The target is a MIP18 family-like domain-containing protein from Bacilli, and the sequence used here may represent just one of its domains. The site lay across several helical segments, a loop near the N terminus and the very end of the chain.

Target sequence: MRVVTEEQVRTVLMDVLDPEIQIDIVNLGMVYGIDIQDGGKRVKVTVTLTTMGCPLFDDIKEQIIEKVSELEGVEEVDVELTFDPPWDKEMMSEEAKLVFKYLF

The binder was a 124-residue nanobody, with three variable loops (CDR1 to CDR3) on a supporting framework.

Starting sequence: EVQLVESGGGLVQPGGSLRLSCAASGFDDSIKLAGWFRQAPGQEREFVALIETDTGGTDYSDSAKGRFTISRDNAKNTVYLQMNSLKPEDTGVYFCAAIAKRIVGGRKRILFYWGQGTQVTVSS

Modelled complex:
Amino acid sequence: MRVVTEEQVRTVLMDVLDPEIQIDIVNLGMVYGIDIQDGGKRVKVTVTLTTMGCPLFDDIKEQIIEKVSELEGVEEVDVELTFDPPWDKEMMSEEAKLVFKYLF
Amino acid sequence: EVQLVESGGGLVQPGGSLRLSCAASGFDDSIKLAGWFRQAPGQEREFVALIETDTGGTDYSDSAKGRFTISRDNAKNTVYLQMNSLKPEDTGVYFCAAIAKRIVGGRKRILFYWGQGTQVTVSS
């Protein structure tokens, strides 16, 4: 039985965008964990937000569920929000940091 | 689809020079930044140099300033890194990178493209 991998999940999460920034949540350093459960049928994704308070979390959660559910064998997707540790700009990929420096 | 192919790597003695090339295919005006990163064994990729495609503006890491020069040829969709006064510390795999703003699935997004890398070895 093929089981979805953390790498496959992380790859599809690169299609999940922060709606204000237009950069994916992986390059923004917002994905704190990926947990494959129940033989690959359940995926738990732990994320943070770049600001406290959650005006955008429902949008990001909906995108995560949509994209991860497209993976073969995945039947259920749980999304957990945490601010521990608080998000920091140094968590962004080096290429994402360049976007902020030169394109915004 | 955007593809980046690096060339020009090799073995060189300290104090020598190399010129790296990054040929981009499928490249269009959505590419806004292009540049070079490098990675030594067991280390994270680190920024080396970039060029802004619209302005021609450039920037360099502290280790590259004064020794390396990034340039591009818009007609050939090619970005170059001229590396002079090479040191053993410059040894690593050099990756070309491109950053695009595109519409995908009806949404504006930032896309990151990477080449496969070219090996640079500076050793006596």

All structures and changes in binding described here were predicted by computation, and none was measured. Each mutant was made from the working design, the best one up to that point, and ranked against it. Residues are numbered sequentially along each chain, not by an antibody scheme.

## Mutant 1: Glu52Leu

Glu52, in the binder's CDR2, only grazed target Tyr102. With leucine in its place, the mutant ranked far higher and became the working design. Leu52 packed against the tyrosine, while target Leu103 traded its contact with binder Leu33 for one with binder Ile99. A nonpolar side chain probably suited the aromatic ring better than a carboxylate, which is costly to remove from water.

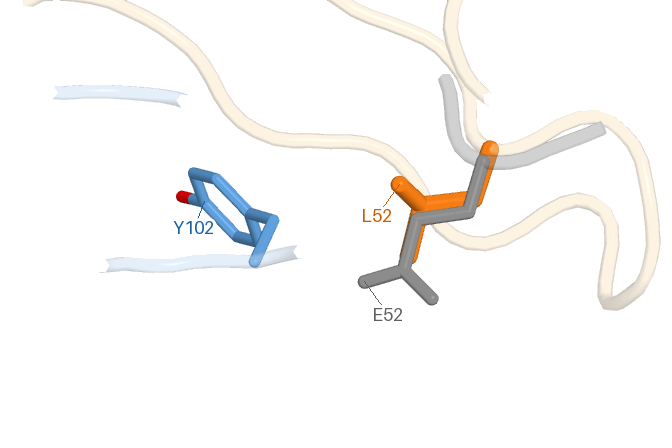
Glu52Leu beside target Tyr102, with the old side chain in gray, the new one in orange and the target in blue. These views use one predicted model apiece and draw its polar contacts as dashes; only those that persist from model to model count as bonds in the text.

## Mutant 2: Ile99Met

In CDR3, binder Ile99 rested against target Val99 and Leu103. The methionine mutant ranked lower and was set aside. Met99 kept target Val99 but touched Glu95 instead of Leu103, and binder Phe37 lost target Glu94. Compact, branched isoleucine may have fitted this nonpolar spot better than a long, flexible chain.

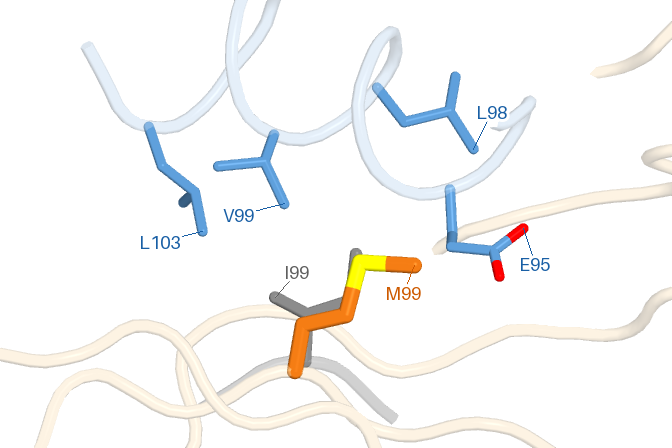
Ile99Met with target Glu95, Leu98, Val99 and Leu103.

## Mutant 3: Lys101Ile

The binder's Lys101, also in CDR3, lay against target Leu103 and Phe104 and hydrogen-bonded to the Leu103 backbone. Isoleucine here ranked lower. Of those contacts it kept only the packing with Leu103. Elsewhere, binder Arg107 gained a hydrogen bond to the target backbone and binder Arg109 lost one. Lysine's reach and polar tip probably offered more than extra hydrophobicity did.

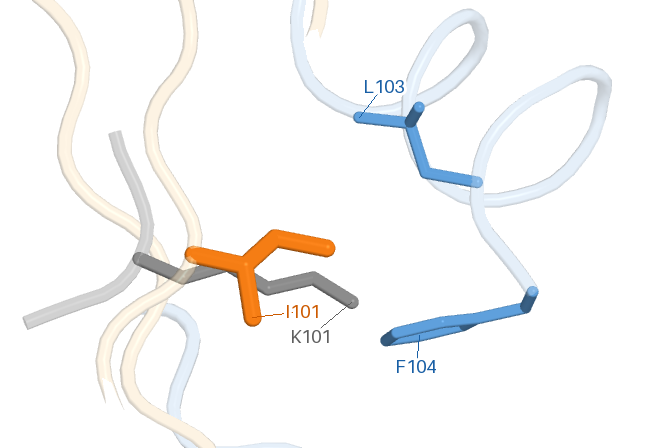
Lys101Ile next to target Leu103 and Phe104.

## Mutant 4: Asp28Ile/Leu33Ile

Both mutations fell in the binder's CDR1, where Asp28 had no lasting target contact and Leu33 only brushed target Leu98 and Tyr102. The pair ranked higher and was carried forward. Ile28 stayed out of contact, Ile33 met target Leu103, and binder Ile110 gained packing with target Gln22, although a few contacts were lost elsewhere. These mixed changes did not show which mutation helped.

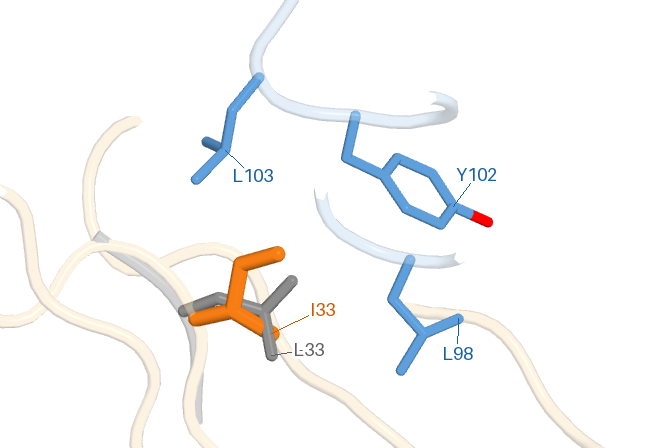
Leu33Ile with target Leu98, Tyr102 and Leu103.

## Mutant 5: Arg109Leu/Ile110Pro

In CDR3, binder Arg109 formed a salt bridge with target Asp15, hydrogen-bonded to the Met14 backbone and touched Leu17. Its neighbor Ile110 made a backbone-to-backbone hydrogen bond with target Gln22 and packed among Gln22, Ile23, Val99 and Phe104. The double mutant ranked far lower, and it could not be placed reliably on the target. Proline lacks a backbone NH and restricts loop shape, so it may have disrupted the pairing with Gln22, though either mutation could have contributed.

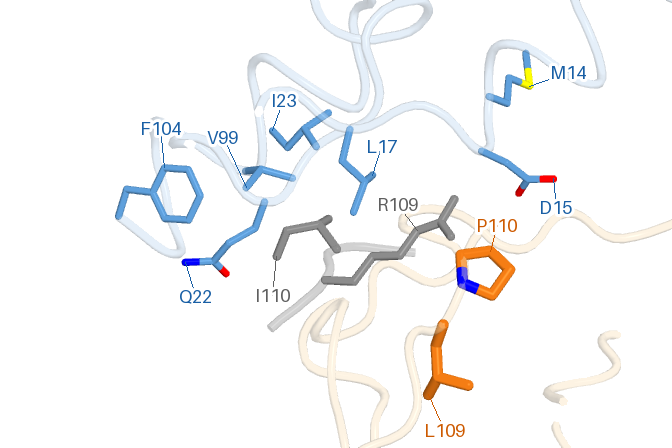
Arg109Leu/Ile110Pro laid onto the working design's pose, near target Met14, Asp15, Leu17, Gln22 and Ile23.

## Mutant 6: Asp59Asn/Arg109Ser

Binder Asp59, in CDR2, formed a salt bridge with target Lys101 and both packed against and hydrogen-bonded to target Tyr102. It was changed together with Arg109, the partner of target Asp15. The result ranked lower. Asn59 kept only the hydrogen bond, and Ser109 scarcely reached target Leu17 and Gln22. Serine may have been too small to cover that surface, but the two effects were not separated.

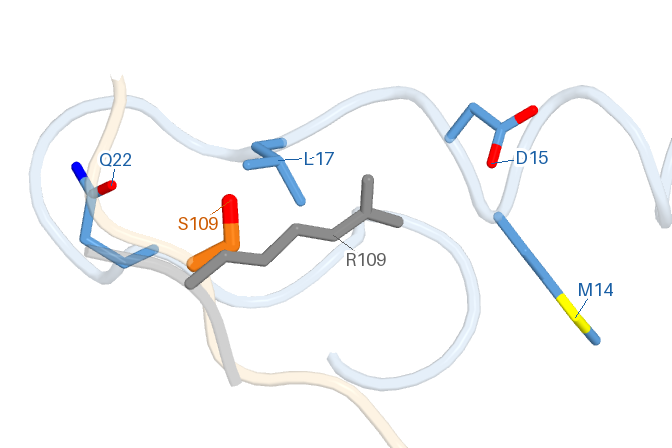
Arg109Ser with target Met14, Asp15, Leu17 and Gln22.

## Mutant 7: Ile28Thr/Ala34Val

Neither Ile28 nor Ala34, both in the binder's CDR1, touched the target consistently. This mutant ranked about level with the working design and was not kept. The new side chains also stayed clear of the target, which probably explained the tolerance, although binder Lys108 lost its contact with target Gln22.

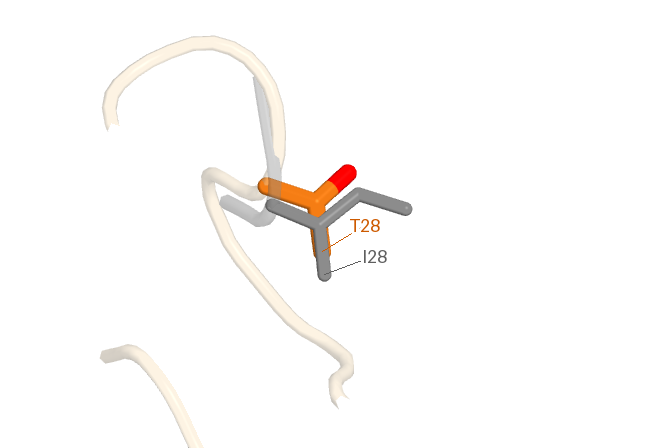
Ile28Thr, with no target residue near enough to be drawn.

## Mutant 8: Leu52Glu/Arg107Gly

Binder Leu52 sat against target Tyr102, while Arg107 in CDR3 made only glancing contact with target Pro19. Replacing both gave a design that ranked far lower. Glu52 hardly met the tyrosine, Gly107 had no stable contact, and binder Lys108 and Ile110 lost packing with target Gln22. Given mutant 1, the return of glutamate was the likely main cause.

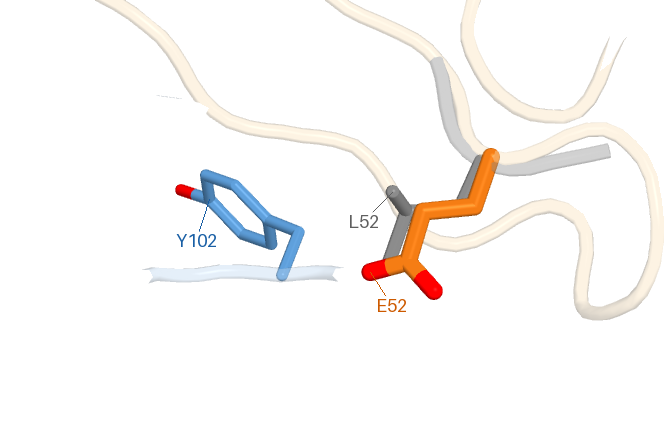
Leu52Glu beside target Tyr102.

## Mutant 9: Leu50Ala/Phe112Met

Leu50, in the binder's CDR2, contacted target Leu98 and Tyr102. Phe112, in CDR3, nestled among target Ile23, Asn27, Glu95, Ala96 and Val99. The mutant ranked far lower, with no dependable bound structure to inspect. Removing nonpolar bulk at one position and an aromatic ring at the other plausibly loosened the packing.

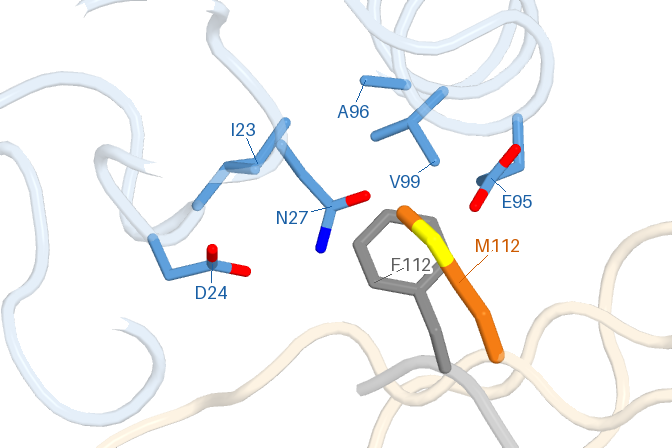
Phe112Met with target Ile23, Asn27, Glu95, Ala96 and Val99.

## Mutant 10: Ile33Phe/Leu50Phe

Phenylalanines replaced binder Ile33, which touched target Leu103, and binder Leu50, which touched target Leu98 and Tyr102. Together they ranked far lower. Phe33 reached all three target residues, but Phe50 was left just skimming Leu98. Two large rings may have crowded each other over the same patch, so added contacts at one position need not mean a better fit overall.

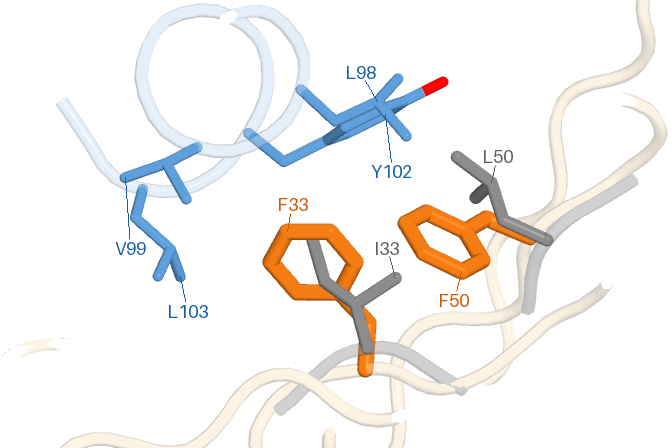
Ile33Phe/Leu50Phe facing target Leu98, Val99, Tyr102 and Leu103.

## Mutant 11: Phe112Met

This time binder Phe112, which bridged target Ile23 and Asn27 to the helix carrying Glu95, Ala96 and Val99, was changed alone. Methionine ranked far lower, and the binder's position on the target became uncertain. The flat, rigid ring probably filled this space in a way a flexible chain could not. This mutation was enough to account for mutant 9, leaving the effect of Leu50Ala unknown.

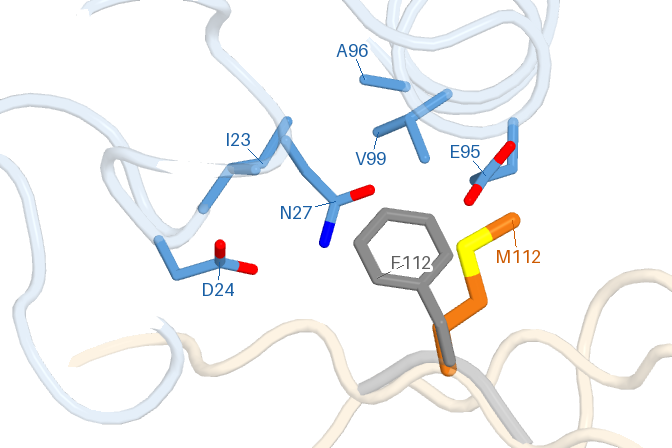
Phe112Met laid onto the working design's pose, near target Ile23, Asn27, Glu95 and Val99.

## Mutant 12: Arg109Val/Phe112Val

Valine replaced both binder Arg109, beside target Met14, Asp15 and Leu17, and binder Phe112, between target Ile23 and Val99. This design ranked far lower. No trustworthy complex emerged, but valine was probably too short to stand in for the ring, and shortening residue 109 may have added to the loss.

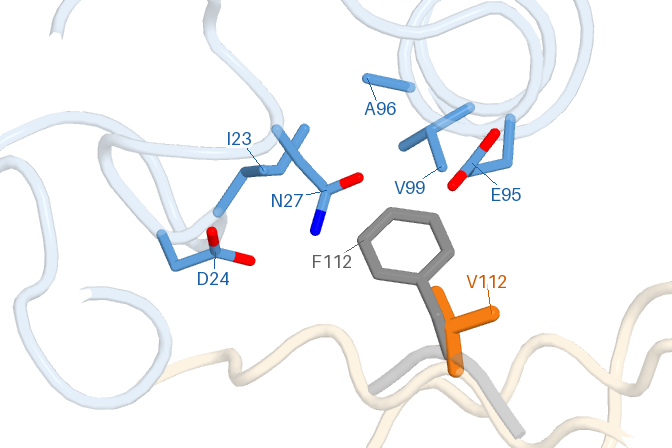
Phe112Val superposed on the working design's pose, near target Ile23, Asn27, Glu95 and Val99.

## Mutant 13: Asp59Gly

This mutation removed the side chain of binder Asp59, which paired with target Lys101 and hydrogen-bonded to target Tyr102. The ranking was essentially unchanged, and the working design kept its aspartate. Gly59 retained only a faint contact with the tyrosine. Polar interactions often do little more than replace bonds to water, which may be why these were dispensable. By inference, Arg109Ser was the likelier problem in mutant 6.

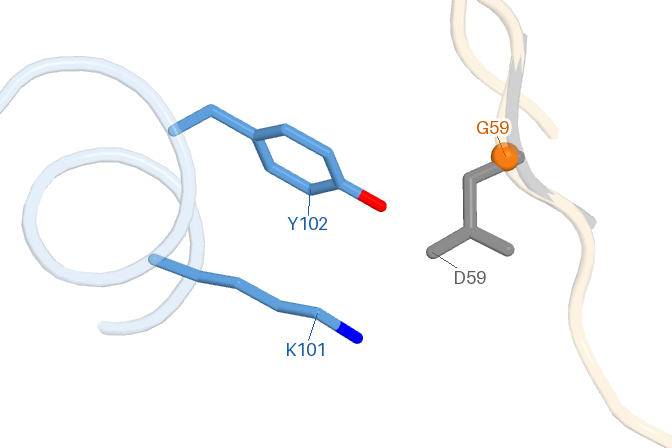
Asp59Gly with target Lys101 and Tyr102.

## Mutant 14: Ile110Ala

Binder Ile110 paired with the backbone of target Gln22 and packed against Gln22, Ile23, Val99 and Phe104. Trimmed to alanine, the mutant ranked far lower and had no reliable placement. Alanine can still make backbone hydrogen bonds, so the loss of side-chain packing was the probable cause.

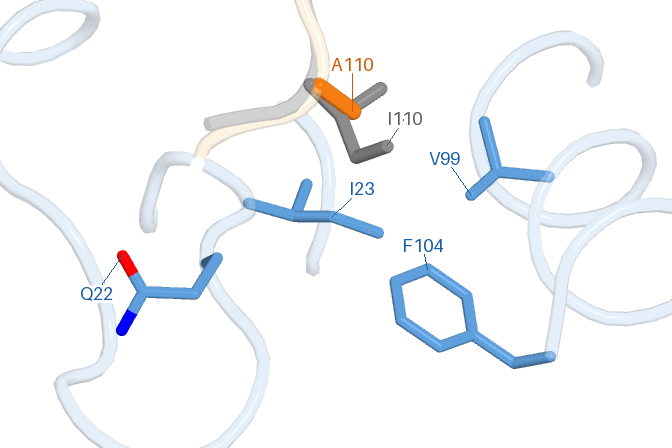
Ile110Ala with target Gln22, Ile23, Val99 and Phe104.

## Mutant 15: Arg109Tyr/Phe112Tyr

Tyrosines took the places of binder Arg109, at target Met14, Asp15 and Leu17, and binder Phe112, in the hollow lined by target Ile23 and Ala96. The pair ranked far lower. Tyr109 made no lasting contact, Tyr112 lost Ile23 and Ala96, and binder Ile110 lost its backbone bond to target Gln22. The added hydroxyl at 112 may have displaced the ring and its loop, though neither mutation was tested alone.

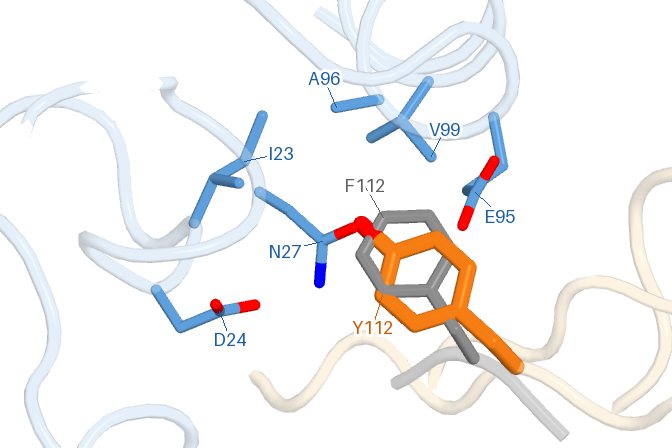
Phe112Tyr with target Ile23, Asn27, Glu95, Ala96 and Val99.

## Mutant 16: Ile33Leu/Arg109Trp

Binder Ile33 leaned on target Leu103, and binder Arg109 held its polar links to target Met14 and Asp15 alongside Leu17. This mutant ranked higher and became the working design. Trp109 gave up those links but spread across target Asp15, Val16, Leu17 and Asp24. Leu33 met target Tyr102, and binder Ile99 and Arg107 picked up target Leu103 and Leu17, respectively. Broad packing by the indole ring may have outweighed the salt bridge, although Leu33 could have shared the credit.

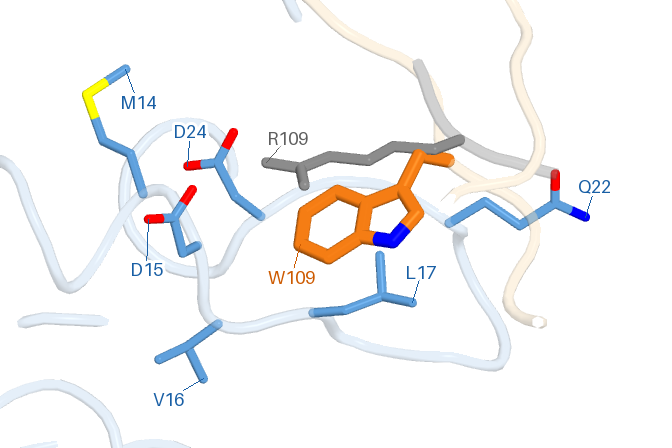
Arg109Trp with target Met14, Asp15, Val16, Leu17 and Asp24.

## Mutant 17: Leu33Ile/Lys108Thr

Binder Leu33 now contacted target Tyr102, and Lys108 in CDR3 lay along target Gln22. With both changed, the design ranked lower. Thr108 still touched Gln22 and Ile33 switched to target Leu103, while binder Ile99 lost Leu103 and binder Trp109 lost target Asp24. Those neighboring losses may have mattered, but could not be assigned to either mutation with certainty.

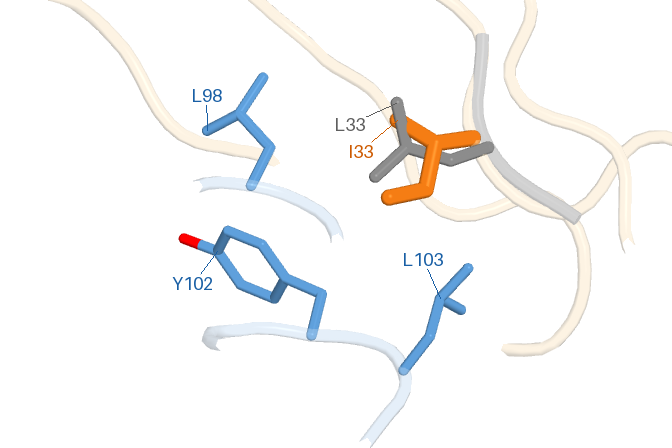
Leu33Ile beside target Leu98, Tyr102 and Leu103.

## Mutant 18: Ile28Thr/Trp109Arg

Binder Ile28 had no persistent target contact, whereas Trp109 covered target Asp15, Val16, Leu17 and Asp24. The mutant ranked far lower. Arg109 restored its salt bridge and hydrogen bond but covered fewer residues, and binder Phe37 and Arg107 lost target Glu95 and Leu17, respectively. Because Thr28 stayed out of contact and had been tolerated in mutant 7, losing tryptophan was the likely cause.

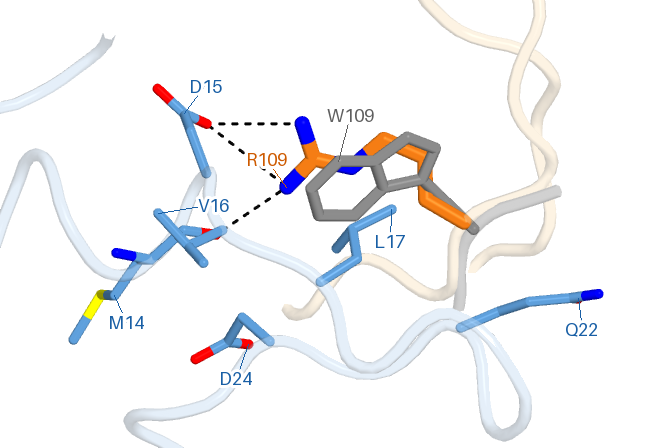
Trp109Arg with target Met14, Asp15, Val16, Leu17 and Asp24.

## The final design and what the target favored

Mutant 16 was the best overall and ranked far higher than the start, with a confidently predicted interface. It carried Asp28Ile/Glu52Leu/Arg109Trp, position 33 having returned to leucine.

Final sequence: EVQLVESGGGLVQPGGSLRLSCAASGFIDSIKLAGWFRQAPGQEREFVALILTDTGGTDYSDSAKGRFTISRDNAKNTVYLQMNSLKPEDTGVYFCAAIAKRIVGGRKWILFYWGQGTQVTVSS

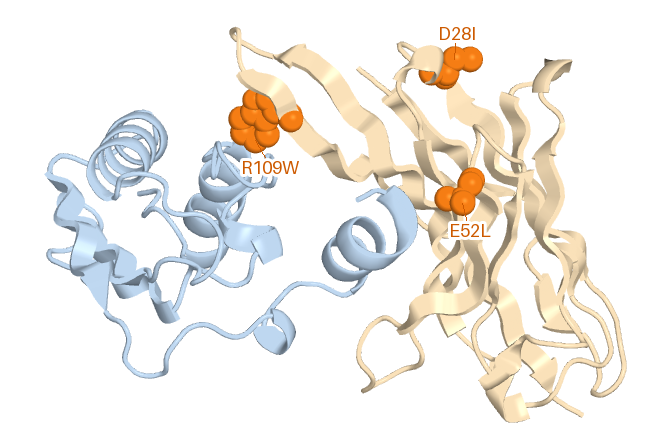
The final complex, with the target in pale blue, the binder in pale orange and side chains that differ from the start as orange spheres.

The predictions favored well-fitted nonpolar packing on two adjoining surfaces. On one, CDR3 did best with phenylalanine at 112 and isoleucine at 110, both touching target Ile23 and Val99, and with a broad tryptophan at 109 over target Asp15 to Leu17. On the other, the target helix bearing Leu98, Tyr102 and Leu103 was best met by leucines at binder positions 50 and 52 and isoleucine at 99, with framework Phe37, Phe47 and Trp114 adding contacts that were never varied. Lysine was preferred to isoleucine at binder position 101, the side chain at 59 was dispensable, and the separate roles of 28 and 33 remained unresolved.

The predictions disfavored glutamate at binder position 52, a shortened side chain at 110, and methionine at 99 or 112. Combinations containing proline at 110, valine or tyrosine at 112, or phenylalanines at both 33 and 50 also fared poorly. Hydrophobic side chains appeared to improve predicted binding only where their size and shape matched the target surface.